An exposed aromatic ring flanked by acidic side chains poses a mixed chemical problem: a binder has to cover a greasy surface while making up for the water it strips from nearby charges. The site considered here, on a sulfurtransferase from Gammaproteobacteria, is of this kind, and the binder is a nanobody.

Target sequence: MQTINRQELEAMNGRENRDFVLINVLPREDFRREHIRTSINIPKACEDFAEQVERVAGSKERNVVLYCANFDCPLSTEAAHKLDEAGFRHVYDYEGGTADWLQNHH

Starting nanobody: EVQLVESGGGLVQPGGSLTLSCAASGFAVSTARMAWYRQAPGKKRELVAGVLRSGFTIYMDSVKGRFTISRDNAKNSVYLQMNSLRAEDTAVYYCAALILGRGGRAEWYWGQGTLVTVSS

Here is the predicted structure of the unmutated complex.
């Protein structure tokens, strides 16, 4: 896995031809409360996490960006590790999370 | 064995400066999310500054422009430069690391803390 910062994610998210999937790995309740608008919720805790990510991405070759709540939250790093083990080729961890994104987007 | 050892705390007057150091062992600081947290008496522990594995930095609003976190991969160390110190910066400062284990679990590890007192 690699890390991605907010500016890099902003650049990817602004492209007309989206070449990535943005995934929130929190429980559904936390996602519904707040999230990055362009993201899809796939909880890290679900039993078939890597399979669900592959279905959404369409292949293991697609760029996948994972995030969770904030700097303190370890779940996106753990989820990215799961995808690496499952053979995903382009896994990115957005460590700043929802808190970093929303602080800078209104 | 993961260890984080803070140093550089002490007594300083308002407007003064201090540099905190964190010596890490048992892992490479470049592979971890590194941070400084602080806890004042009767308060909750709070994030002060963080440096991501990519080198990107995050600061709490009240310290922006006054504090600088830095990482030295060669010395396996993290620093907190604190300038323009205020009484409200008085706290025990903790070095912390989020480390991804072989089992795929990421856990926060903590140093013992170093006391910073800002008083006239």
């Amino acid at each position: 896995m690699q890390t991605i910062n907010r500016q890099e994610l902003e650049a990817m998210n602004g492209r007309e031809n989206r070449d990535f999937v943005l995934i929130n790995v929190l429980p559904r309740e936390d996602f519904r409360r707040e999230h990055i608008r362009t993201s899809i919720n796939i909880p890290k805790a679900c039993e078939d996490f890597a399979e669900q990510v592959e279905r959404v991405a369409g292949s293991k070759e697609r760029n996948v960006v994972l995030y969770c709540a904030n700097f303190d939250c370890p779940l996106s790093t753990e989820a990215a590790h799961k995808l690496d083990e499952a053979g995903f080729r382009h896994v990115y961890d957005y460590e700043g999370g929802t808190a970093d994104w929303l602080q800078n987007h209104h | 064995e993961v260890q984080l050892v803070e140093s550089g705390g002490g007594l300083v007057q308002p407007g003064g400066s201090l540099t905190l150091s964190c010596a890490a062992s048992g892992f490479a600081v470049s592979t971890a999310r590194m941070a400084w947290y602080r806890q004042a008496p009767g308060k909750k522990r709070e994030l002060v500054a963080g440096v991501l594995r990519s080198g990107f930095t995050i600061y709490m609003d009240s310290v922006k422009g006054r504090f600088t976190i830095s990482r030295d991969n060669a010395k396996n160390s993290v620093y907190l430069q604190m300038n323009s110190l205020r009484a409200e910066d008085t706290a025990v400062y903790y070095c912390a690391a989020l480390i991804l284990g072989r089992g795929g679990r990421a856990e926060w590890y903590w140093g013992q803390g170093t006391l910073v007192t800002v008083s006239s």

Residues are numbered sequentially along each chain, without an antibody scheme. At the start, nanobody residues R33, A35, L47, L52, I58 and W108 surround the target's F71. CDR2 faces the target's N-terminal segment and E95, while CDR3 lies along the target helix carrying P74, T77, E78 and H81. Every structure and every edit's effect is inferred from computer prediction, not measured. Each variant is made from, and compared with, the parent sequence, meaning the best design so far.

## Variant 1: R33→F

R33→F, in CDR1, is predicted to diminish binding sharply. The arginine rests against the target's F71, hydrogen-bonds to T77 and the backbone of F71 and C73, and forms a salt bridge with E95. Phenylalanine can supply none of those polar bonds, a likely reason why the variant cannot be placed reliably on the target.

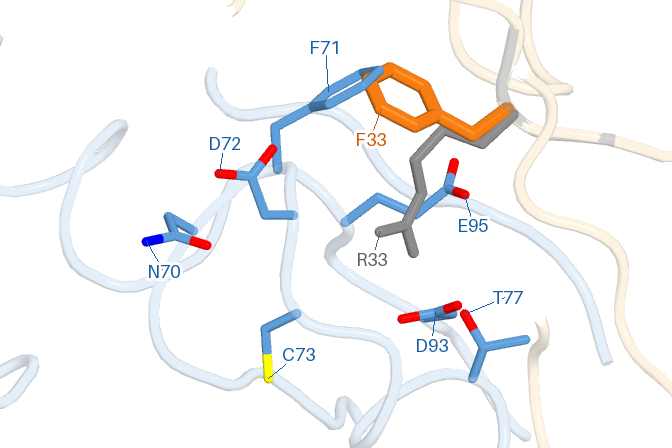
R33→F overlaid on the parent's pose near target F71, C73, T77 and E95, with the old side chain gray, the new one orange and target residues blue. Throughout, dashed lines are the polar contacts of just the one model drawn; the discussion ignores those that don't recur across predictions.

## Variant 2: R53→G

With R53→G, in CDR2, the modelled interaction is essentially unchanged. Glycine gives up salt bridges to the target's D93 and E95 and most of the contact with T3, while nanobody Y37 gains packing against target D72. Those salt bridges apparently add little here, perhaps because pairing charges barely repays the cost of removing their water. The parent sequence keeps R53.

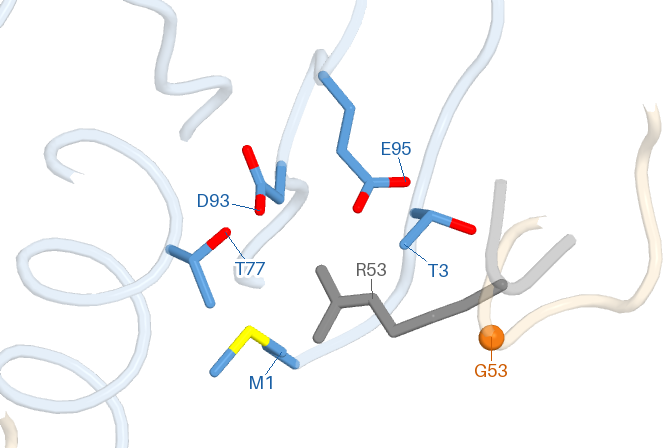
R53→G beside target T3, D93 and E95.

## Variant 3: G104→Y

G104→Y, in CDR3, is expected to hurt. Glycine only grazes the target's E78 and H81, whereas tyrosine lies against H81, K82 and E85. The added contact does not explain the loss; the loop may need a backbone shape that glycine adopts more easily.

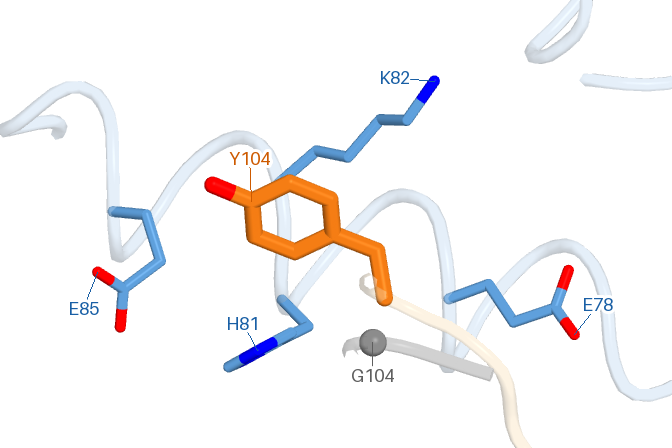
G104→Y with target E78, H81, K82 and E85.

## Variant 4: L52→K + R53→Y

The CDR2 variant L52→K + R53→Y is expected to be a much weaker binder. Lysine touches the target's F71 and E95 as leucine does, but forms no salt bridge. Tyrosine stays against target T3 and loses the charge pairing with D93 and E95. Since glycine is tolerated at 53, a partly buried lysine charge or the bulky ring is a likelier cause than the lost salt bridges.

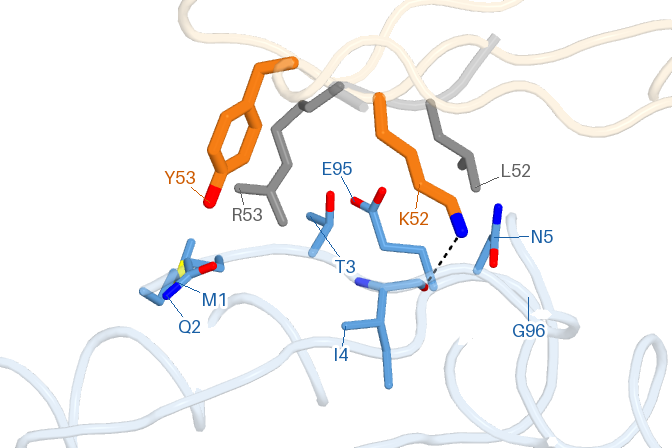
L52→K + R53→Y near target T3, N5, E95 and G96.

## Variant 5: R53→Y + G104→Q

Combining R53→Y + G104→Q makes the modelled interaction far weaker. The edits remove the arginine that pairs with target D93 and E95 and add a side chain near target E78 and H81. No dependable pose emerges, so the new contacts are unknown, and either edit or both could be responsible.

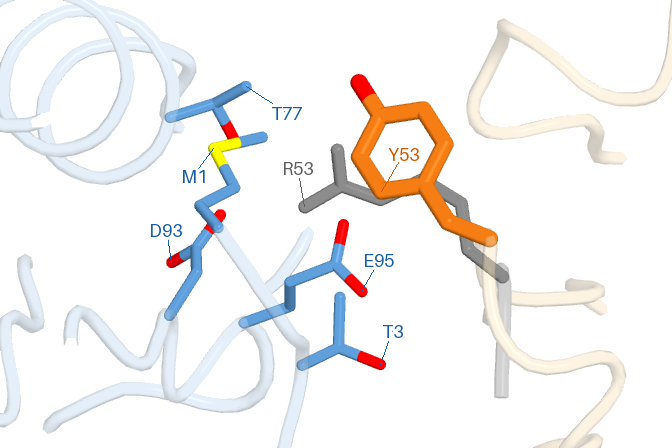
R53→Y with target T3, T77, D93 and E95.

## Variant 6: R33→G

R33→G is expected to hurt badly. The arginine's bonds to target F71, C73, T77 and E95 disappear, and the nanobody settles in a different pose, where glycine just brushes target D72. With both a large ring and no side chain faring poorly, the arginine's polar network seems to help orient the whole binder.

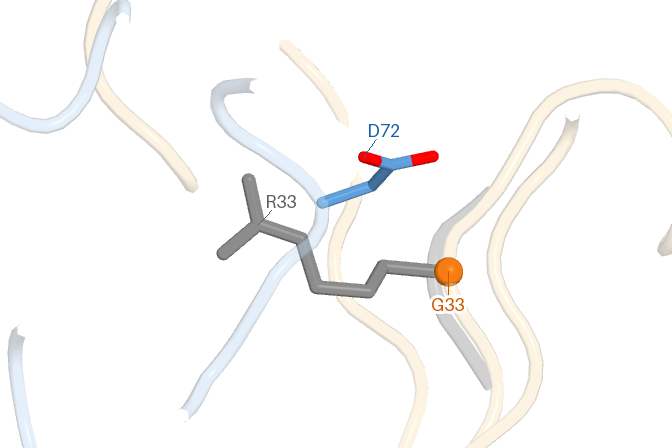
R33→G near target D72, with the parent nanobody overlaid on the new pose.

## Variant 7: L52→Y + R105→S

L52→Y + R105→S is predicted to boost binding. Tyrosine keeps leucine's contacts with the target's F71 and E95 and extends to G96, where the absence of a side chain can let a flat ring approach the backbone. In CDR3, position 105 hardly meets target E78 as either arginine or serine. The contacts point toward the tyrosine, but neither edit is tested alone. Both enter the parent sequence.

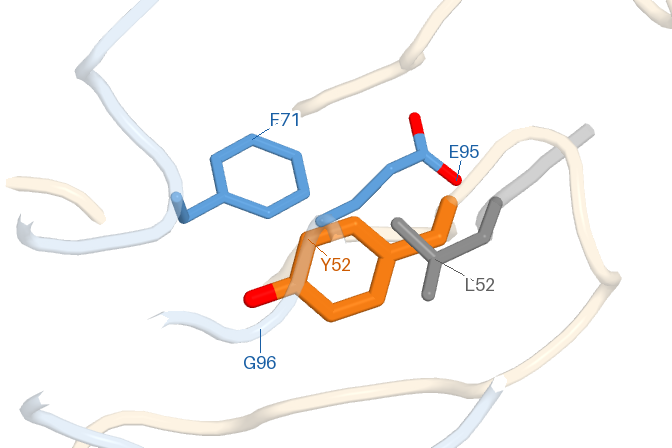
L52→Y with target F71, E95 and G96.

## Variant 8: F56→N

The modelled interaction gets stronger with F56→N, in CDR2. In the current parent, phenylalanine only skims the target's R6, Q7 and D100, and its replacement lightly touches target N5. With so little contact either way, the gain may come from exchanging a poorly buried hydrophobic ring for a small amide suited to this polar edge. N56 is carried forward.

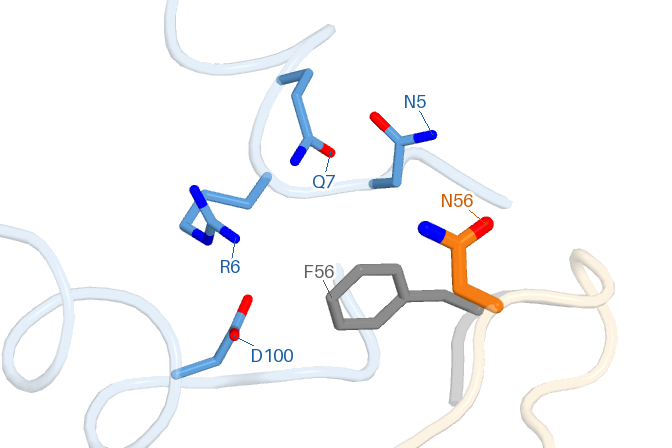
F56→N among target N5, R6, Q7 and D100.

## Variant 9: G50→I

G50→I, in CDR2, is expected to give a far weaker binder. The glycine sits just within reach of the target's F71, and with isoleucine the prediction finds no convincing arrangement. A faint contact need not mean spare room: glycine probably leaves space that the target's ring or the surrounding nanobody side chains require.

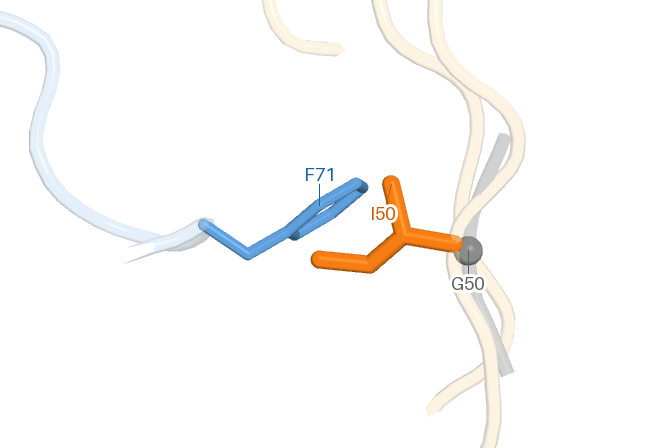
G50→I overlaid on the parent's pose beside target F71.

## Variant 10: S54→L + L100→Y

S54→L + L100→Y is predicted to diminish binding greatly. In CDR2, serine has only glancing contact with the target's T3 and E95, while leucine lies along T3, I4 and N5. In CDR3, tyrosine retains the packing against target T77 and H81 and adds a hydrogen bond to H81. These apparent gains do not account for the result, though one or both side chains may be too large to fit comfortably.

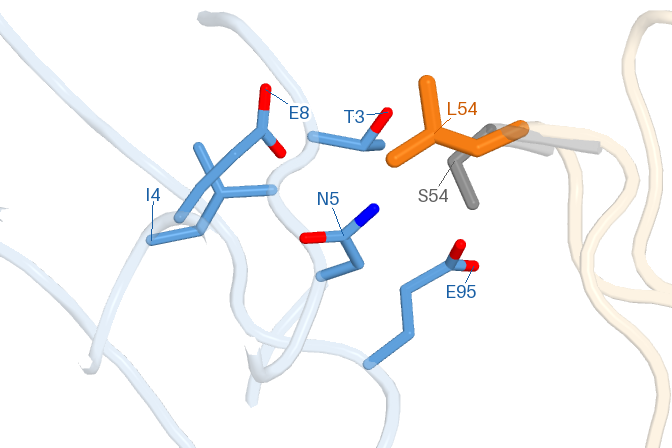
S54→L with target T3, I4, N5 and E95.

## Variant 11: S54→T

S54→T is expected to help. Threonine keeps a hydroxyl and adds a methyl group, turning serine's marginal contact into packing against the target's T3, I4 and N5. Nanobody R53 also gains a hydrogen bond to target T77. Leucine reaches the same target residues in variant 10, so threonine's merit may lie in filling the gap compactly and steadying the loop. T54 joins the parent sequence.

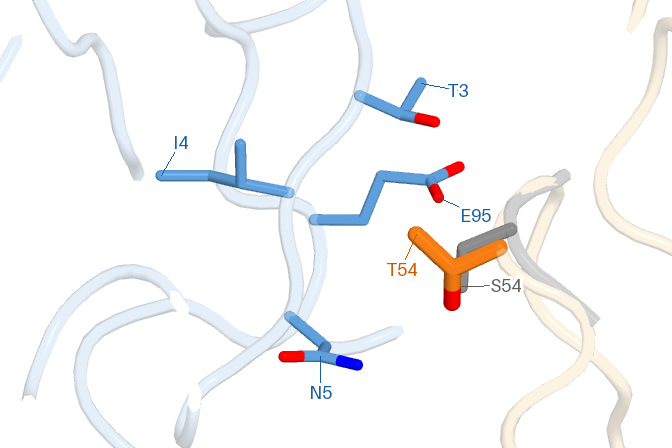
S54→T alongside target T3, I4, N5 and E95.

## Variant 12: R33→Q

With R33→Q, the modelled interaction gets weaker. Glutamine preserves the packing against target F71 and E95 and the hydrogen bond to the F71 backbone, but loses the salt bridge and the bonds to C73 and T77. A new contact between nanobody A106 and target T77 does not compensate. A neutral amide seems able to do only part of the job of arginine's longer, charged side chain.

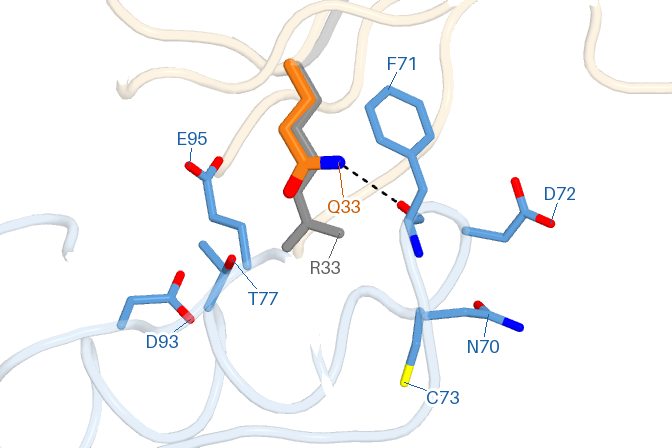
R33→Q with target F71, C73, T77 and E95.

## Variant 13: Y52→W + G104→H

The variant Y52→W + G104→H is expected to be a weaker binder. Tryptophan still covers the target's F71, E95 and G96 and adds a hydrogen bond to the E95 backbone. Histidine reaches target H81, K82 and E85, hydrogen-bonding to the last, but nanobody L100 loses its packing against target T77. This echoes variant 3 and suggests that a side chain at 104 disturbs CDR3, although tryptophan may share the blame.

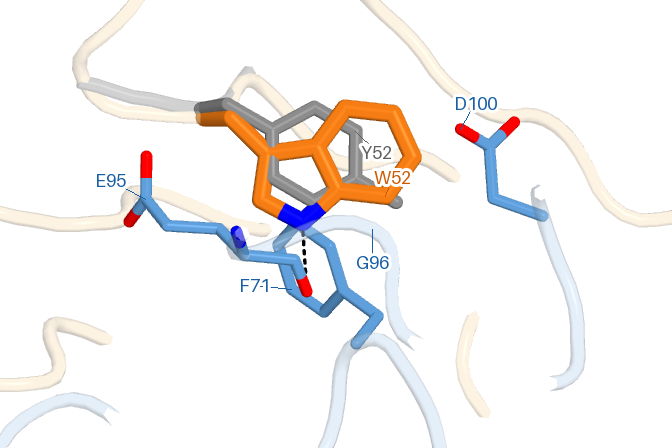
Y52→W near target F71, E95, G96 and D100.

## Variant 14: L98→Y

L98→Y, in CDR3, is predicted to diminish binding. Either side chain rests on the target's P74, but with tyrosine, nanobody W108 loses both its packing against target D72 and its hydrogen bond to that residue's backbone. The bond from nanobody R53 to target T77 also goes. The larger ring appears to displace useful contacts without adding any.

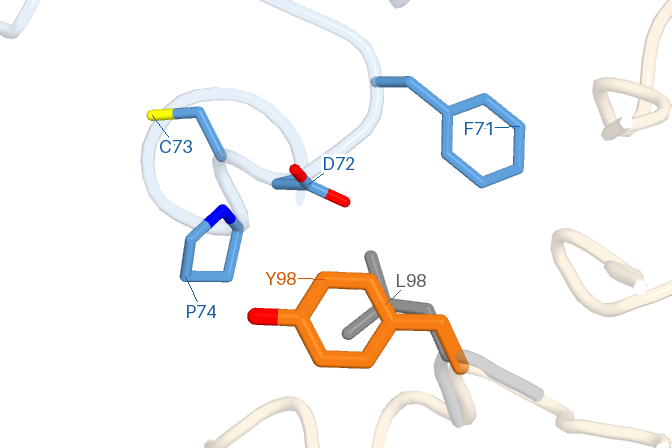
L98→Y with target F71, D72, C73 and P74.

## Variant 15: G50→E + L100→I

G50→E + L100→I is expected to hurt severely. In the parent, G50 borders the target's F71 and L100 lies against T77 and H81; the variant has no trustworthy pose for comparison. Glutamate brings bulk and negative charge toward an already acidic site, making it the likelier cause, but isoleucine's different branching could contribute.

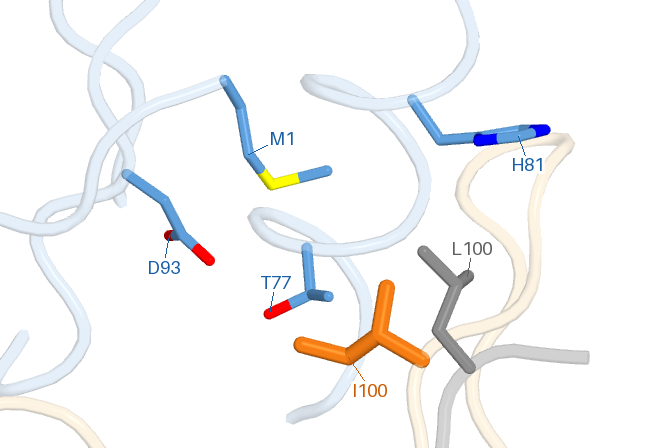
L100→I overlaid on the parent's pose near target M1, T77, H81 and D93.

## Variant 16: L100→F

The modelled interaction becomes weaker with L100→F. Leucine spans the target's T77 and H81, whereas phenylalanine shifts to P74 and T77. Nanobody A106 gains contact with target P74, but R53 comes away from target T3, and W108 loses its packing and hydrogen bond with target D72. As at position 98, an aromatic replacement seems to unsettle how CDR3 sits.

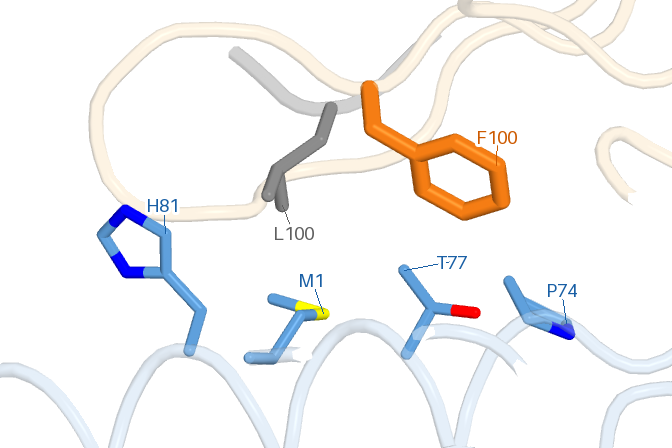
L100→F beside target P74, T77 and H81.

## Variant 17: Y52→L + N56→F

Y52→L + N56→F, which restores two starting residues, is predicted to diminish binding steeply. Leucine no longer reaches the target's G96, and phenylalanine merely leans on target N5, to which N56 hydrogen-bonds in the current parent. Nanobody R53 also loses its hydrogen bond to target T77, along with its packing and backbone hydrogen bond to E95. New contacts from framework Y37 and D61 to target D72 and Q103, respectively, do not make up the difference. Y52 and N56 together thus appear to support the wider CDR2 arrangement.

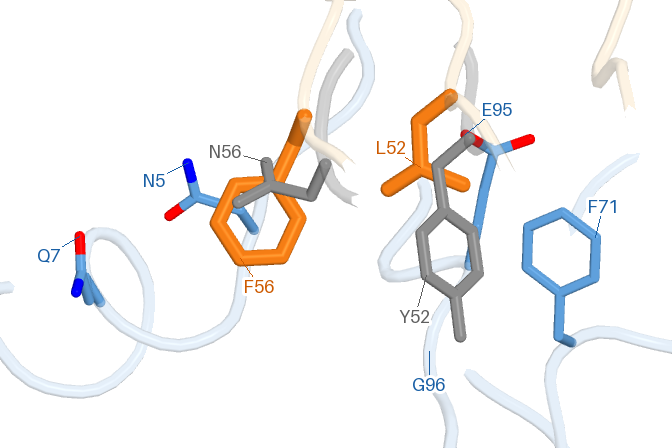
Y52→L + N56→F with target N5, F71, E95 and G96.

## Variant 18: G50→V + R53→M

G50→V + R53→M is expected to make a much weaker binder. Valine adds bulk beside the target's F71, and methionine cannot reproduce arginine's side-chain bonds to target T77, D93 and E95. The predicted placement is too uncertain to reveal new contacts. Every variant that replaces G50 behaves this way, which implicates valine, though R53 has gained contacts since variant 2 and may now matter more.

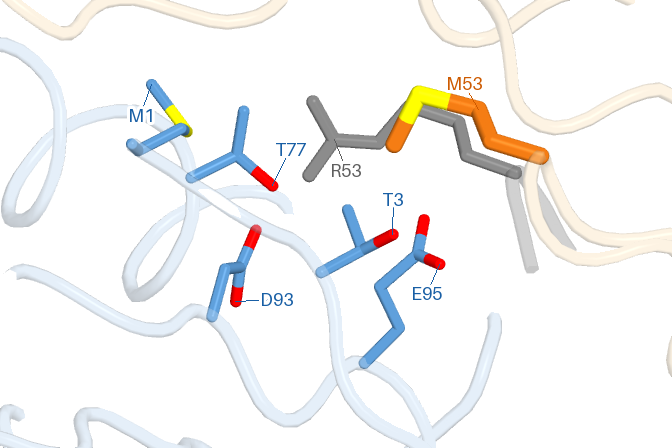
R53→M overlaid on the parent's pose near target T3, T77, D93 and E95.

## The resulting design

The best design is variant 11, which carries L52→Y + S54→T + F56→N + R105→S. It is expected to be a much stronger binder than the starting nanobody, and its interface is predicted with confidence.

Final sequence: EVQLVESGGGLVQPGGSLTLSCAASGFAVSTARMAWYRQAPGKKRELVAGVYRTGNTIYMDSVKGRFTISRDNAKNSVYLQMNSLRAEDTAVYYCAALILGRGGSAEWYWGQGTLVTVSS

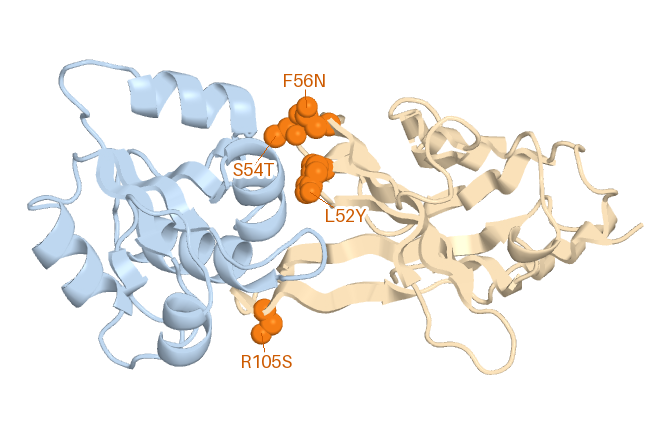
The whole final complex, with the target pale blue, the nanobody pale orange and the side chains that differ from the start as orange spheres.

## What this target wants

The predictions favor a binder that encloses the target's F71 and satisfies the polar groups around it. Nanobody R33 does both, and phenylalanine, glycine and glutamine all fall short there. A35, L47, I58 and W108 also line the enclosure, and Y37 and W108 hydrogen-bond to target D72, although none of these is varied.

In CDR2, the favored combination is glycine at 50, tyrosine at 52 over target F71, E95 and G96, compact threonine at 54 against the target's N-terminal segment, and polar asparagine at 56 beside target N5. Nanobody R53 pairs with the target's acids, yet is dispensable in the starting design. In CDR3, the predictions prefer leucines at 98 and 100 against the target helix, and glycine at 104.

They argue against adding a side chain at nanobody position 50 or placing aromatic rings at 98, 100 or 104. Extra contacts alone are a poor guide at this site, so a larger residue is best judged also by whether the existing contacts with target F71, D72 and T77 survive it.